A nanobody interface on an archaeal eL8/eL30/eS12/Gadd45 domain

A phenylalanine, set between a proline and a serine in a loop, marks the binding site on this archaeal ribosomal protein eL8/eL30/eS12/Gadd45 domain-containing protein. Nearby lie a hydrophobic strand and a helix rich in basic residues. All structures and binding effects here are computed rather than measured.

Target sequence: MAEQVSVAELKKVLKGDKVVIGTQRTLKELKRGAVERVFVTANCPASVEADIDHYSRLSGAEKVKLSLPNEELGVICKKPFSISVVSLLKA

Starting nanobody: QVQLQESGGGLVQAGGSLRLSCAASGNIYGIIGMGWYRQAPGKERELVAGISSDGLRRYADSVKGRFTISRDNAKNTVYLQMNSLKPEDTAVYYCAVDALLPDDPSRIYHYWGQGTQVTVSS

Predicted structure:
Amino acid sequence: MAEQVSVAELKKVLKGDKVVIGTQRTLKELKRGAVERVFVTANCPASVEADIDHYSRLSGAEKVKLSLPNEELGVICKKPFSISVVSLLKA
Amino acid sequence: QVQLQESGGGLVQAGGSLRLSCAASGNIYGIIGMGWYRQAPGKERELVAGISSDGLRRYADSVKGRFTISRDNAKNTVYLQMNSLKPEDTAVYYCAVDALLPDDPSRIYHYWGQGTQVTVSS
Repeated sequence: MAEQVSVAELKKVLKGDKVVIGTQRTLKELKRGAVERVFVTANCPASVEADIDHYSRLSGAEKVKLSLPNEELGVICKKPFSISVVSLLKA
Repeated sequence: QVQLQESGGGLVQAGGSLRLSCAASGNIYGIIGMGWYRQAPGKERELVAGISSDGLRRYADSVKGRFTISRDNAKNTVYLQMNSLKPEDTAVYYCAVDALLPDDPSRIYHYWGQGTQVTVSS
């Protein structure tokens, strides 16, 4: 059973200065081994999620599947677009 | 450091169409996303549509099904196709971009265009 990450906990994580928004930048950083944790939305496209799974496993990054959709993550990040993937870089 | 050039506004009859475009230029490390906001007289600026560099879109409820946002990543340009226009769509439309700059590529900067008037007459 995957644990739910609350919106409040997500907002706290996203206030940091090591947050990367978007799939392509996250994949780049995963391939470099720079990612501590990656968040994907409930409706993340399957091919995108498969790539995230693959590179998270290889690099040892923690993957978190959110219960919220990409439109809501966009709102939380205060962006005018939907967001399927965000990541937190290592310190 | 980032400049937005908007075009495509004007006067149109209700039921008509317009296509807005906005090109971002300058010393840009990367673009996170681009979009359109609008502001009618006496109202607050509101989101119309946005598109991320990954192609993920978002629309205001009031324009869903009538407006389509698209992008040309090679030209750092975003387009807004506005169909079935109504008088309540009358506003100044502003392009916006979330960009990364070379001197601090970890920080997201937000830039606005000058705005282009769209007037829909009945």

Numbering is sequential along each chain, not by an antibody scheme. Target residues are labelled as such, and all others belong to the binder. Each mutant is made from and compared with the current lead, initially the starting design.

(1) Leu56Tyr + Arg58Lys alters CDR2, where Leu56 rests against target Ser82, Ile83 and Ser84, and Arg58 lies on target Pro80 and Phe81 while hydrogen bonding to the backbone of target Lys79. Predicted binding drops sharply. No reliable complex emerges, so neither substitution can be singled out.

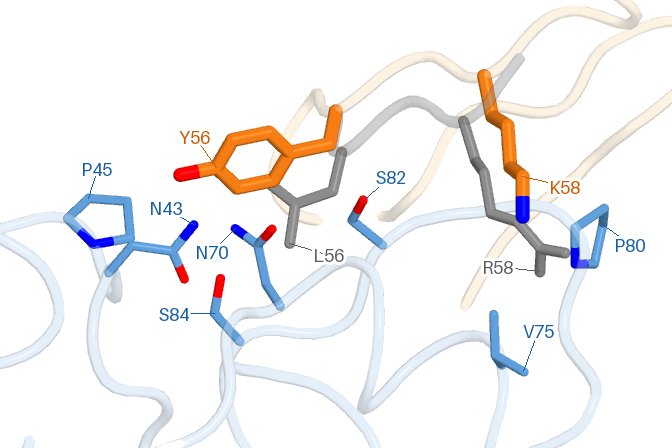
Leu56Tyr + Arg58Lys near target Asn70, Pro80 and Ser82, with old side chains gray, new ones orange and target residues blue. The close-ups each come from a single predicted structure, whose polar contacts are dashed; the text goes by what most predictions agree on, which may be fewer bonds.

(2) Tyr29Phe + Ile32Val + Leu56Phe combines another change at Leu56 with two in CDR1, where Tyr29 grazes target Lys28 and Ile32 contacts target Ile21, Arg25 and Phe81. Predicted affinity worsens greatly, and the binder's placement becomes uncertain. Both mutants with a ring at position 56 fare poorly, which may reflect crowding, although neither isolates it.

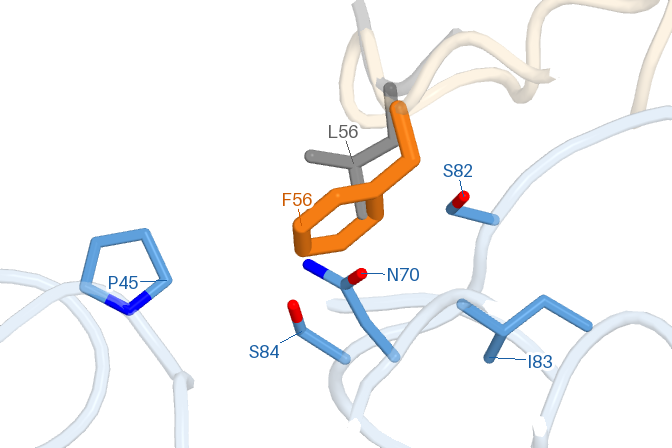
Leu56Phe laid onto the earlier design's pose, near target Ser82, Ile83 and Ser84.

(3) Ser53Asp + Leu100Trp replaces a CDR2 serine without a stable partner and a CDR3 leucine touching target Arg25. Modelled binding improves, and this mutant becomes the current lead. Asp53 settles against target Gly22, Thr23 and Gln24, hydrogen bonding to the backbone of the latter two. These begin a helix, where free amide groups generally suit a carboxylate. The broader Trp100 keeps target Arg25 and reaches target Val20 and Ile21, while Tyr29 gains a hydrogen bond to target Glu29. Helix capping and hydrophobic burial may both contribute.

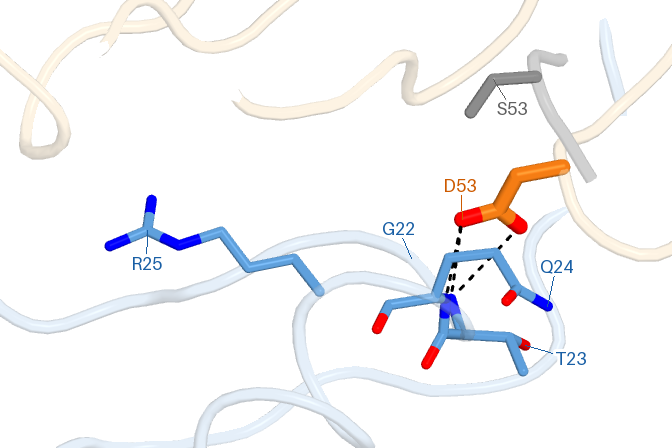
Ser53Asp beside target Gly22, Thr23, Gln24 and Arg25.

(4) Ile32Tyr + Asp53Thr + Asp98Trp changes the isoleucine on target Ile21 and Phe81, the helix cap, and a CDR3 aspartate salt-bridged to target Lys79. The modelled complex seems far more loosely bound and has no dependable geometry. Lost charge and added bulk are both plausible causes.

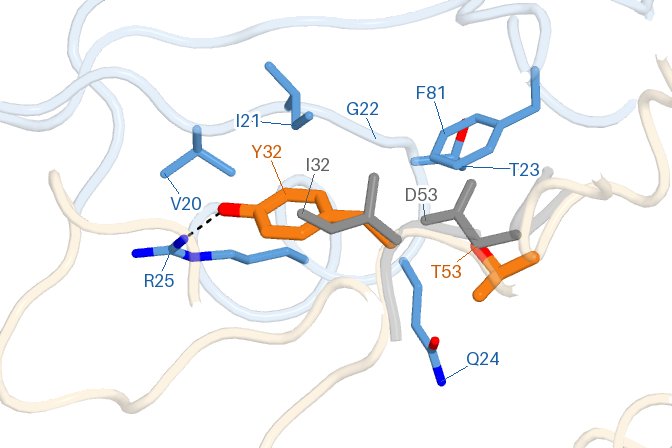
Asp53Thr + Ile32Tyr near target Ile21, Thr23, Gln24 and Phe81.

(5) Tyr29Phe + Ile51Ser + Ser52Ala affects Tyr29, which contacts target Arg25, Lys28 and Glu29, and two CDR2 residues beside target Phe81, which Ile51 only brushes. This binder is predicted to bind much more weakly than the current lead. Phe29 loses the hydrogen bond to target Glu29, Ser51 has no lasting contact, and Ala52 still meets target Phe81. Because Ile51 hardly engages the target, its replacement may act by loosening the support beneath CDR2.

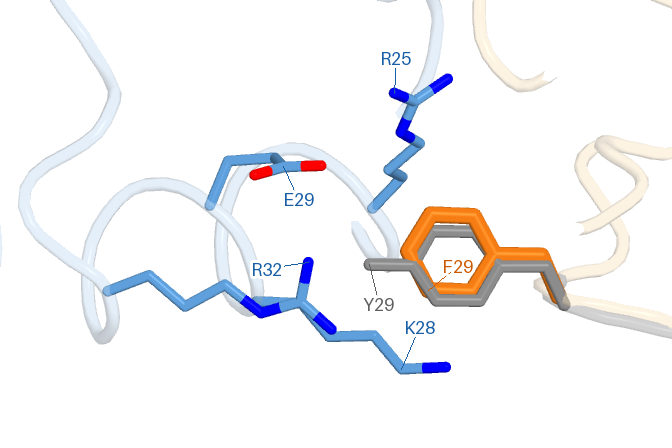
Tyr29Phe beside target Arg25, Lys28, Glu29 and Arg32.

(6) Consider Tyr109His, at a CDR3 position with no persistent target contact. Predicted affinity is neither appreciably raised nor lowered, and the current lead stays. Histidine also remains off the interface, which probably explains the tolerance despite some shifting of contacts elsewhere.

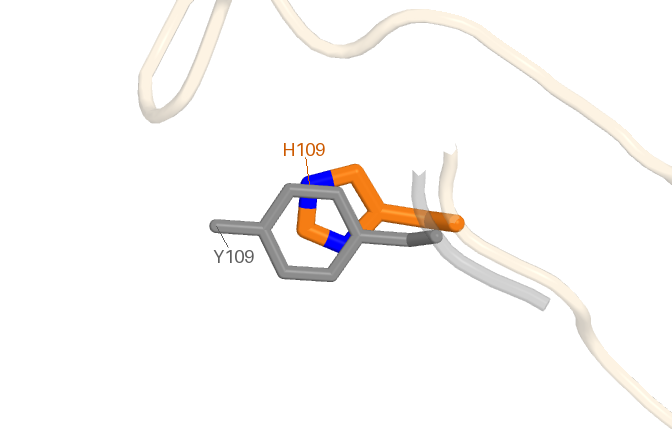
Tyr109His, with no target residue close enough to be drawn.

(7) Gly50Phe + Ser52Asn + Leu56Asp remodels CDR2, where Gly50 skims target Pro80 and Phe81, Ser52 touches target Phe81, and Leu56 now contacts target Asn70 and Ser82. Computed binding rises, and all three substitutions are carried forward. Phe50 lies against target Pro80 and Phe81, Asn52 hydrogen bonds to the backbone and side chain of target Ser82, and Asp56 bonds to the same serine. The combination appears to match the loop's chemistry, with nonpolar surface facing its rings and polar groups facing its serine.

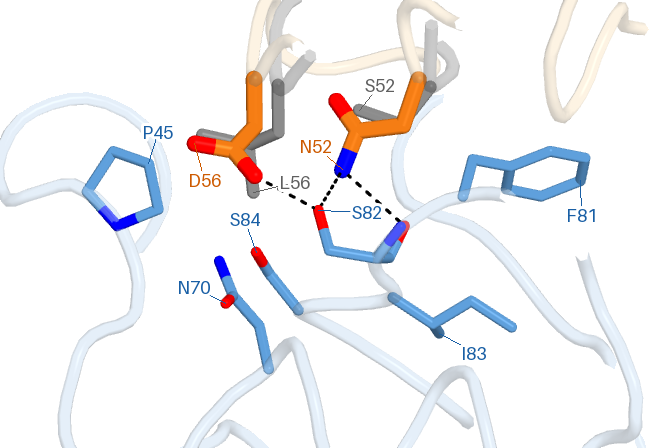
Ser52Asn + Leu56Asp near target Asn70, Phe81 and Ser82.

(8) Phe50Gly + Asp53Ser + Trp100Ile shrinks the residues on the target's proline-phenylalanine loop, helix start and hydrophobic strand, respectively. Predicted affinity worsens severely, with no trustworthy binding orientation. Weakening these separate anchors together is the likely cause.

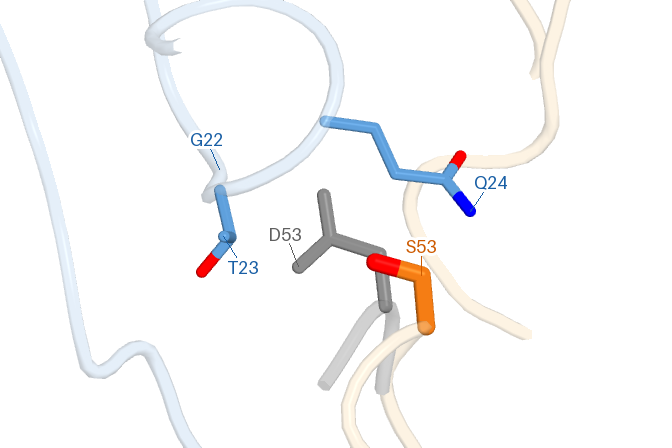
Asp53Ser beside target Gly22, Thr23 and Gln24.

(9) Asp54Leu + Asp56Asn + Pro105Ile replaces the CDR2 aspartates bonded to target Ser84 and Ser82, respectively, and a CDR3 proline whose backbone bonds to target Arg25. Modelled binding deteriorates greatly, and the complex is poorly defined. Leucine cannot supply a side-chain hydrogen bond, which may account for part of the loss.

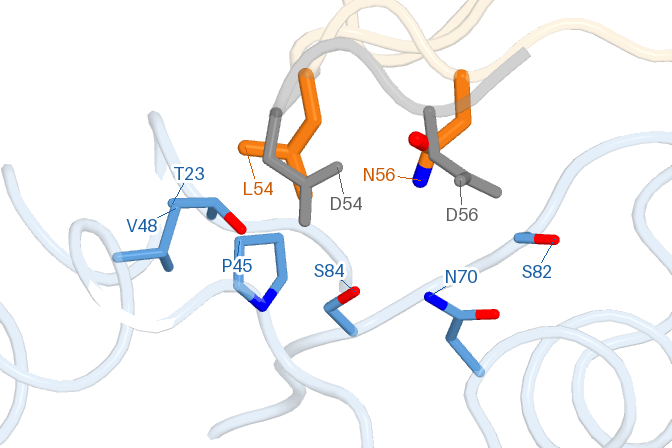
Asp54Leu + Asp56Asn near target Pro45, Val48, Ser82 and Ser84.

(10) Asp54Arg changes only the aspartate that sits against target Pro45 and Val48 and bonds to target Ser84. The predicted complex seems much more loosely bound and adopts no convincing arrangement. This single substitution shows that position 54 is sensitive, perhaps because a long cation fits badly in a niche occupied by a short hydrogen-bond acceptor.

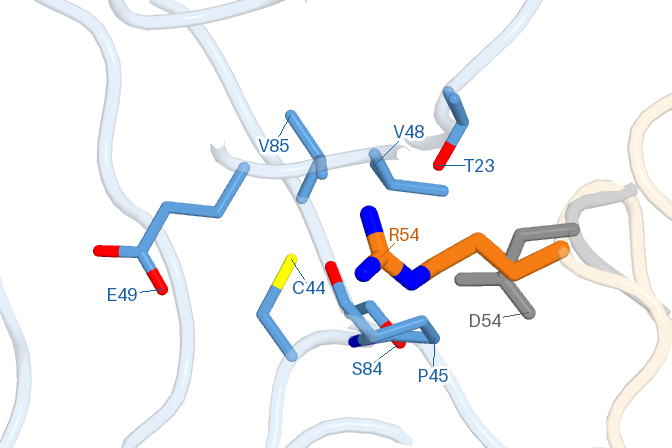
Asp54Arg laid onto the earlier design's pose, near target Thr23, Pro45, Val48 and Ser84.

(11) Gly30Leu + Phe50Leu + Asp54Tyr alters a CDR1 glycine grazing target Lys28, the ring on target Pro80 and Phe81, and the same aspartate. This binder is expected to bind far more weakly than the current lead. Leu30 merely brushes target Arg25, Leu50 loses target Phe81, and Tyr29 loses its hydrogen bonds to target Lys28 and Glu29. Tyr54 retains the aspartate's partners, so a bond to target Ser84 is not sufficient. Added bulk may displace neighbouring contacts.

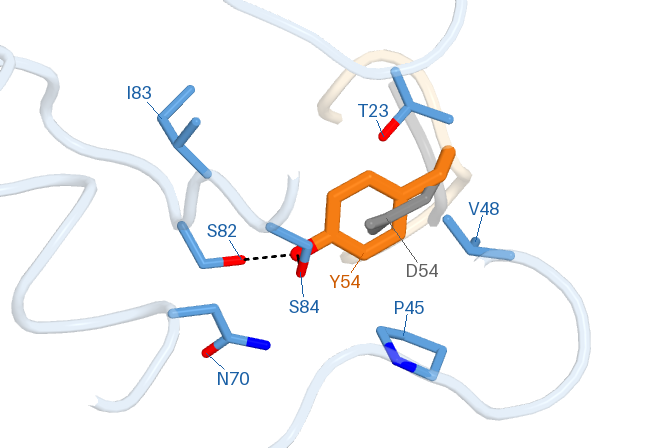
Asp54Tyr near target Pro45, Val48 and Ser84.

(12) Consider Tyr29Asn + Phe50Val. Tyr29 lies on target Arg25 and Lys28, with hydrogen bonds extending to target Glu29 and Arg32, while Phe50 covers target Pro80 and Phe81. Predicted affinity is essentially unchanged, and the current lead stays. Asn29 only hydrogen bonds to target Lys28, whereas Val50 keeps both loop partners. Tyrosine's extensive contacts thus seem dispensable, and position 50 apparently need not be aromatic.

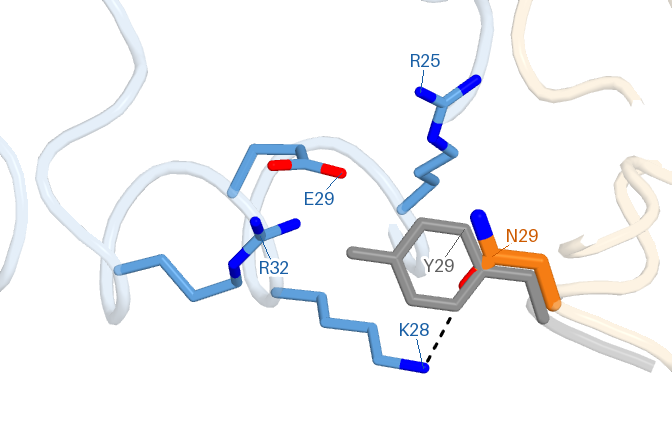
Tyr29Asn beside target Arg25, Lys28, Glu29 and Arg32.

(13) Gly30Ser adds a small side chain where glycine scarcely reaches target Lys28. Predicted binding rises, and this mutant becomes the current lead. Ser30 makes only glancing contact with target Gln24, Arg25 and Lys28, which does not explain the gain. Reduced flexibility of CDR1 is one possibility.

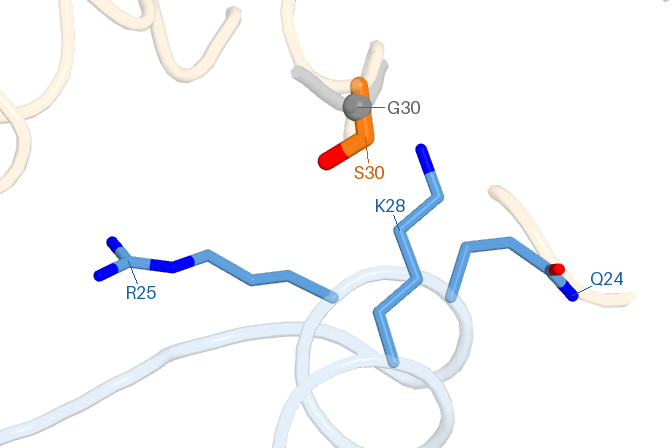
Gly30Ser near target Gln24, Arg25 and Lys28.

(14) Gly33Met + Asp56Gln replaces a CDR1 glycine just touching target Phe81 and the aspartate bonded to target Ser82. Computed affinity worsens. Met33 presses against target Phe81, and Gln56 switches to target Asn70 and Ser84. Meanwhile, Ile32 leaves target Ile21, and framework Tyr37 and Leu47 leave target Pro80, suggesting that the longer side chains shift the binder's seating.

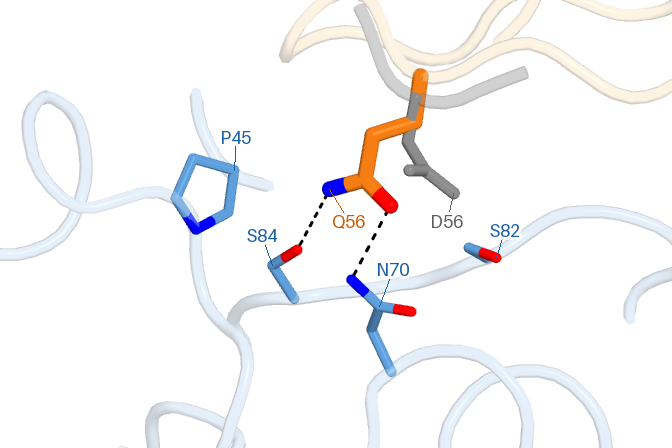
Asp56Gln near target Asn70, Ser82 and Ser84.

(15) Asp53Lys + Asp54Ile + Trp100Ile changes the helix cap, the aspartate now bonded to target Thr23 and Ser84, and the tryptophan on target Val20, Ile21 and Arg25. Predicted binding deteriorates steeply, leaving no credible placement. Lysine should suit the positive end of a helix poorly, though its effect cannot be separated from the others.

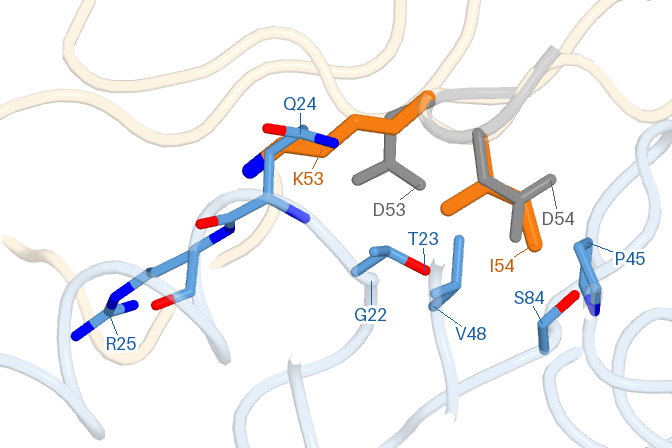
Asp53Lys + Asp54Ile laid onto the earlier design's pose, near target Thr23, Gln24, Val48 and Ser84.

(16) Pro105Asp replaces the proline whose backbone bonds to target Arg25. The modelled complex seems about as tightly bound, and the substitution is not retained. Asp105 keeps that bond and adds packing and a salt bridge to the arginine. The cost of desolvating the charges or freeing the loop may offset these additions.

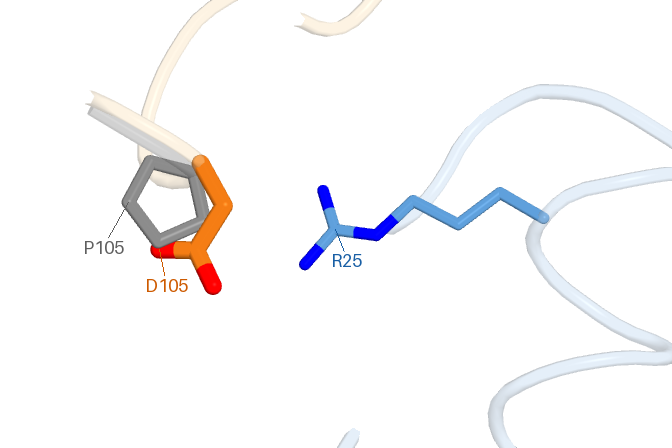
Pro105Asp beside target Arg25.

(17) Tyr29Phe + Asp53Ser + Trp100Leu alters the tyrosine along the target helix, the cap at its start, and the tryptophan bonded to the backbone of target Ile21. This binder is predicted to bind far more weakly than the current lead and cannot be placed reliably. Since position 29 tolerates asparagine in mutant 12, the reversions at 53 and 100 are the likelier causes.

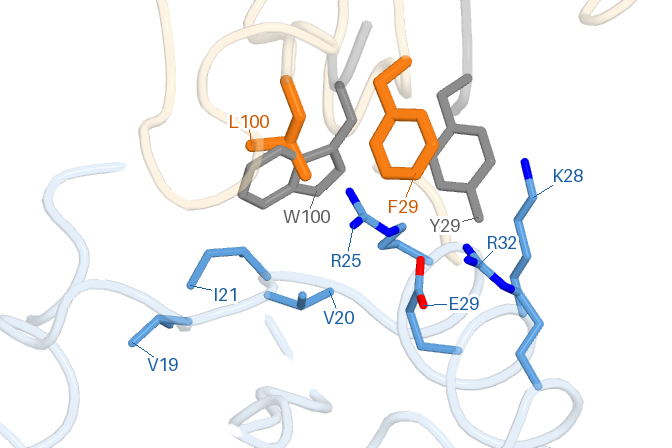
Tyr29Phe + Trp100Leu near target Val20, Ile21, Arg25 and Glu29.

The best design overall is mutant 13, which carries Gly30Ser + Gly50Phe + Ser52Asn + Ser53Asp + Leu56Asp + Leu100Trp. It is predicted to bind far better than the starting design, with a confidently modelled interface.

Final sequence: QVQLQESGGGLVQAGGSLRLSCAASGNIYSIIGMGWYRQAPGKERELVAFINDDGDRRYADSVKGRFTISRDNAKNTVYLQMNSLKPEDTAVYYCAVDAWLPDDPSRIYHYWGQGTQVTVSS

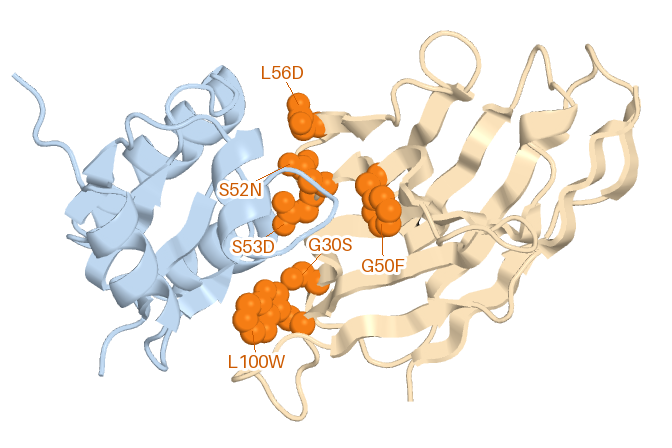
The final complex, with the target pale blue, the binder pale orange and side chains that differ from the start as orange spheres.

The predictions favor a binder that meets the target's helix start and serines with short polar side chains: Asp53 at the backbone of target Thr23 and Gln24, Asp54 at target Ser84, and Asn52 and Asp56 at target Ser82. They also favor nonpolar cover, from Trp100 on target Val20 and Ile21 and from phenylalanine or valine at position 50 on target Pro80 and Phe81. Ile32, Tyr37, Leu47 and Arg58 surround that loop, and Asp98 pairs with target Lys79. Serine is preferred to glycine at position 30, while 29, 105 and 109 allow some variation. The predictions disfavor arginine at 54 and, less certainly because the substitutions come in groups, rings at 56, large side chains at 30, 32 or 33, and the loss of Asp53 or Trp100.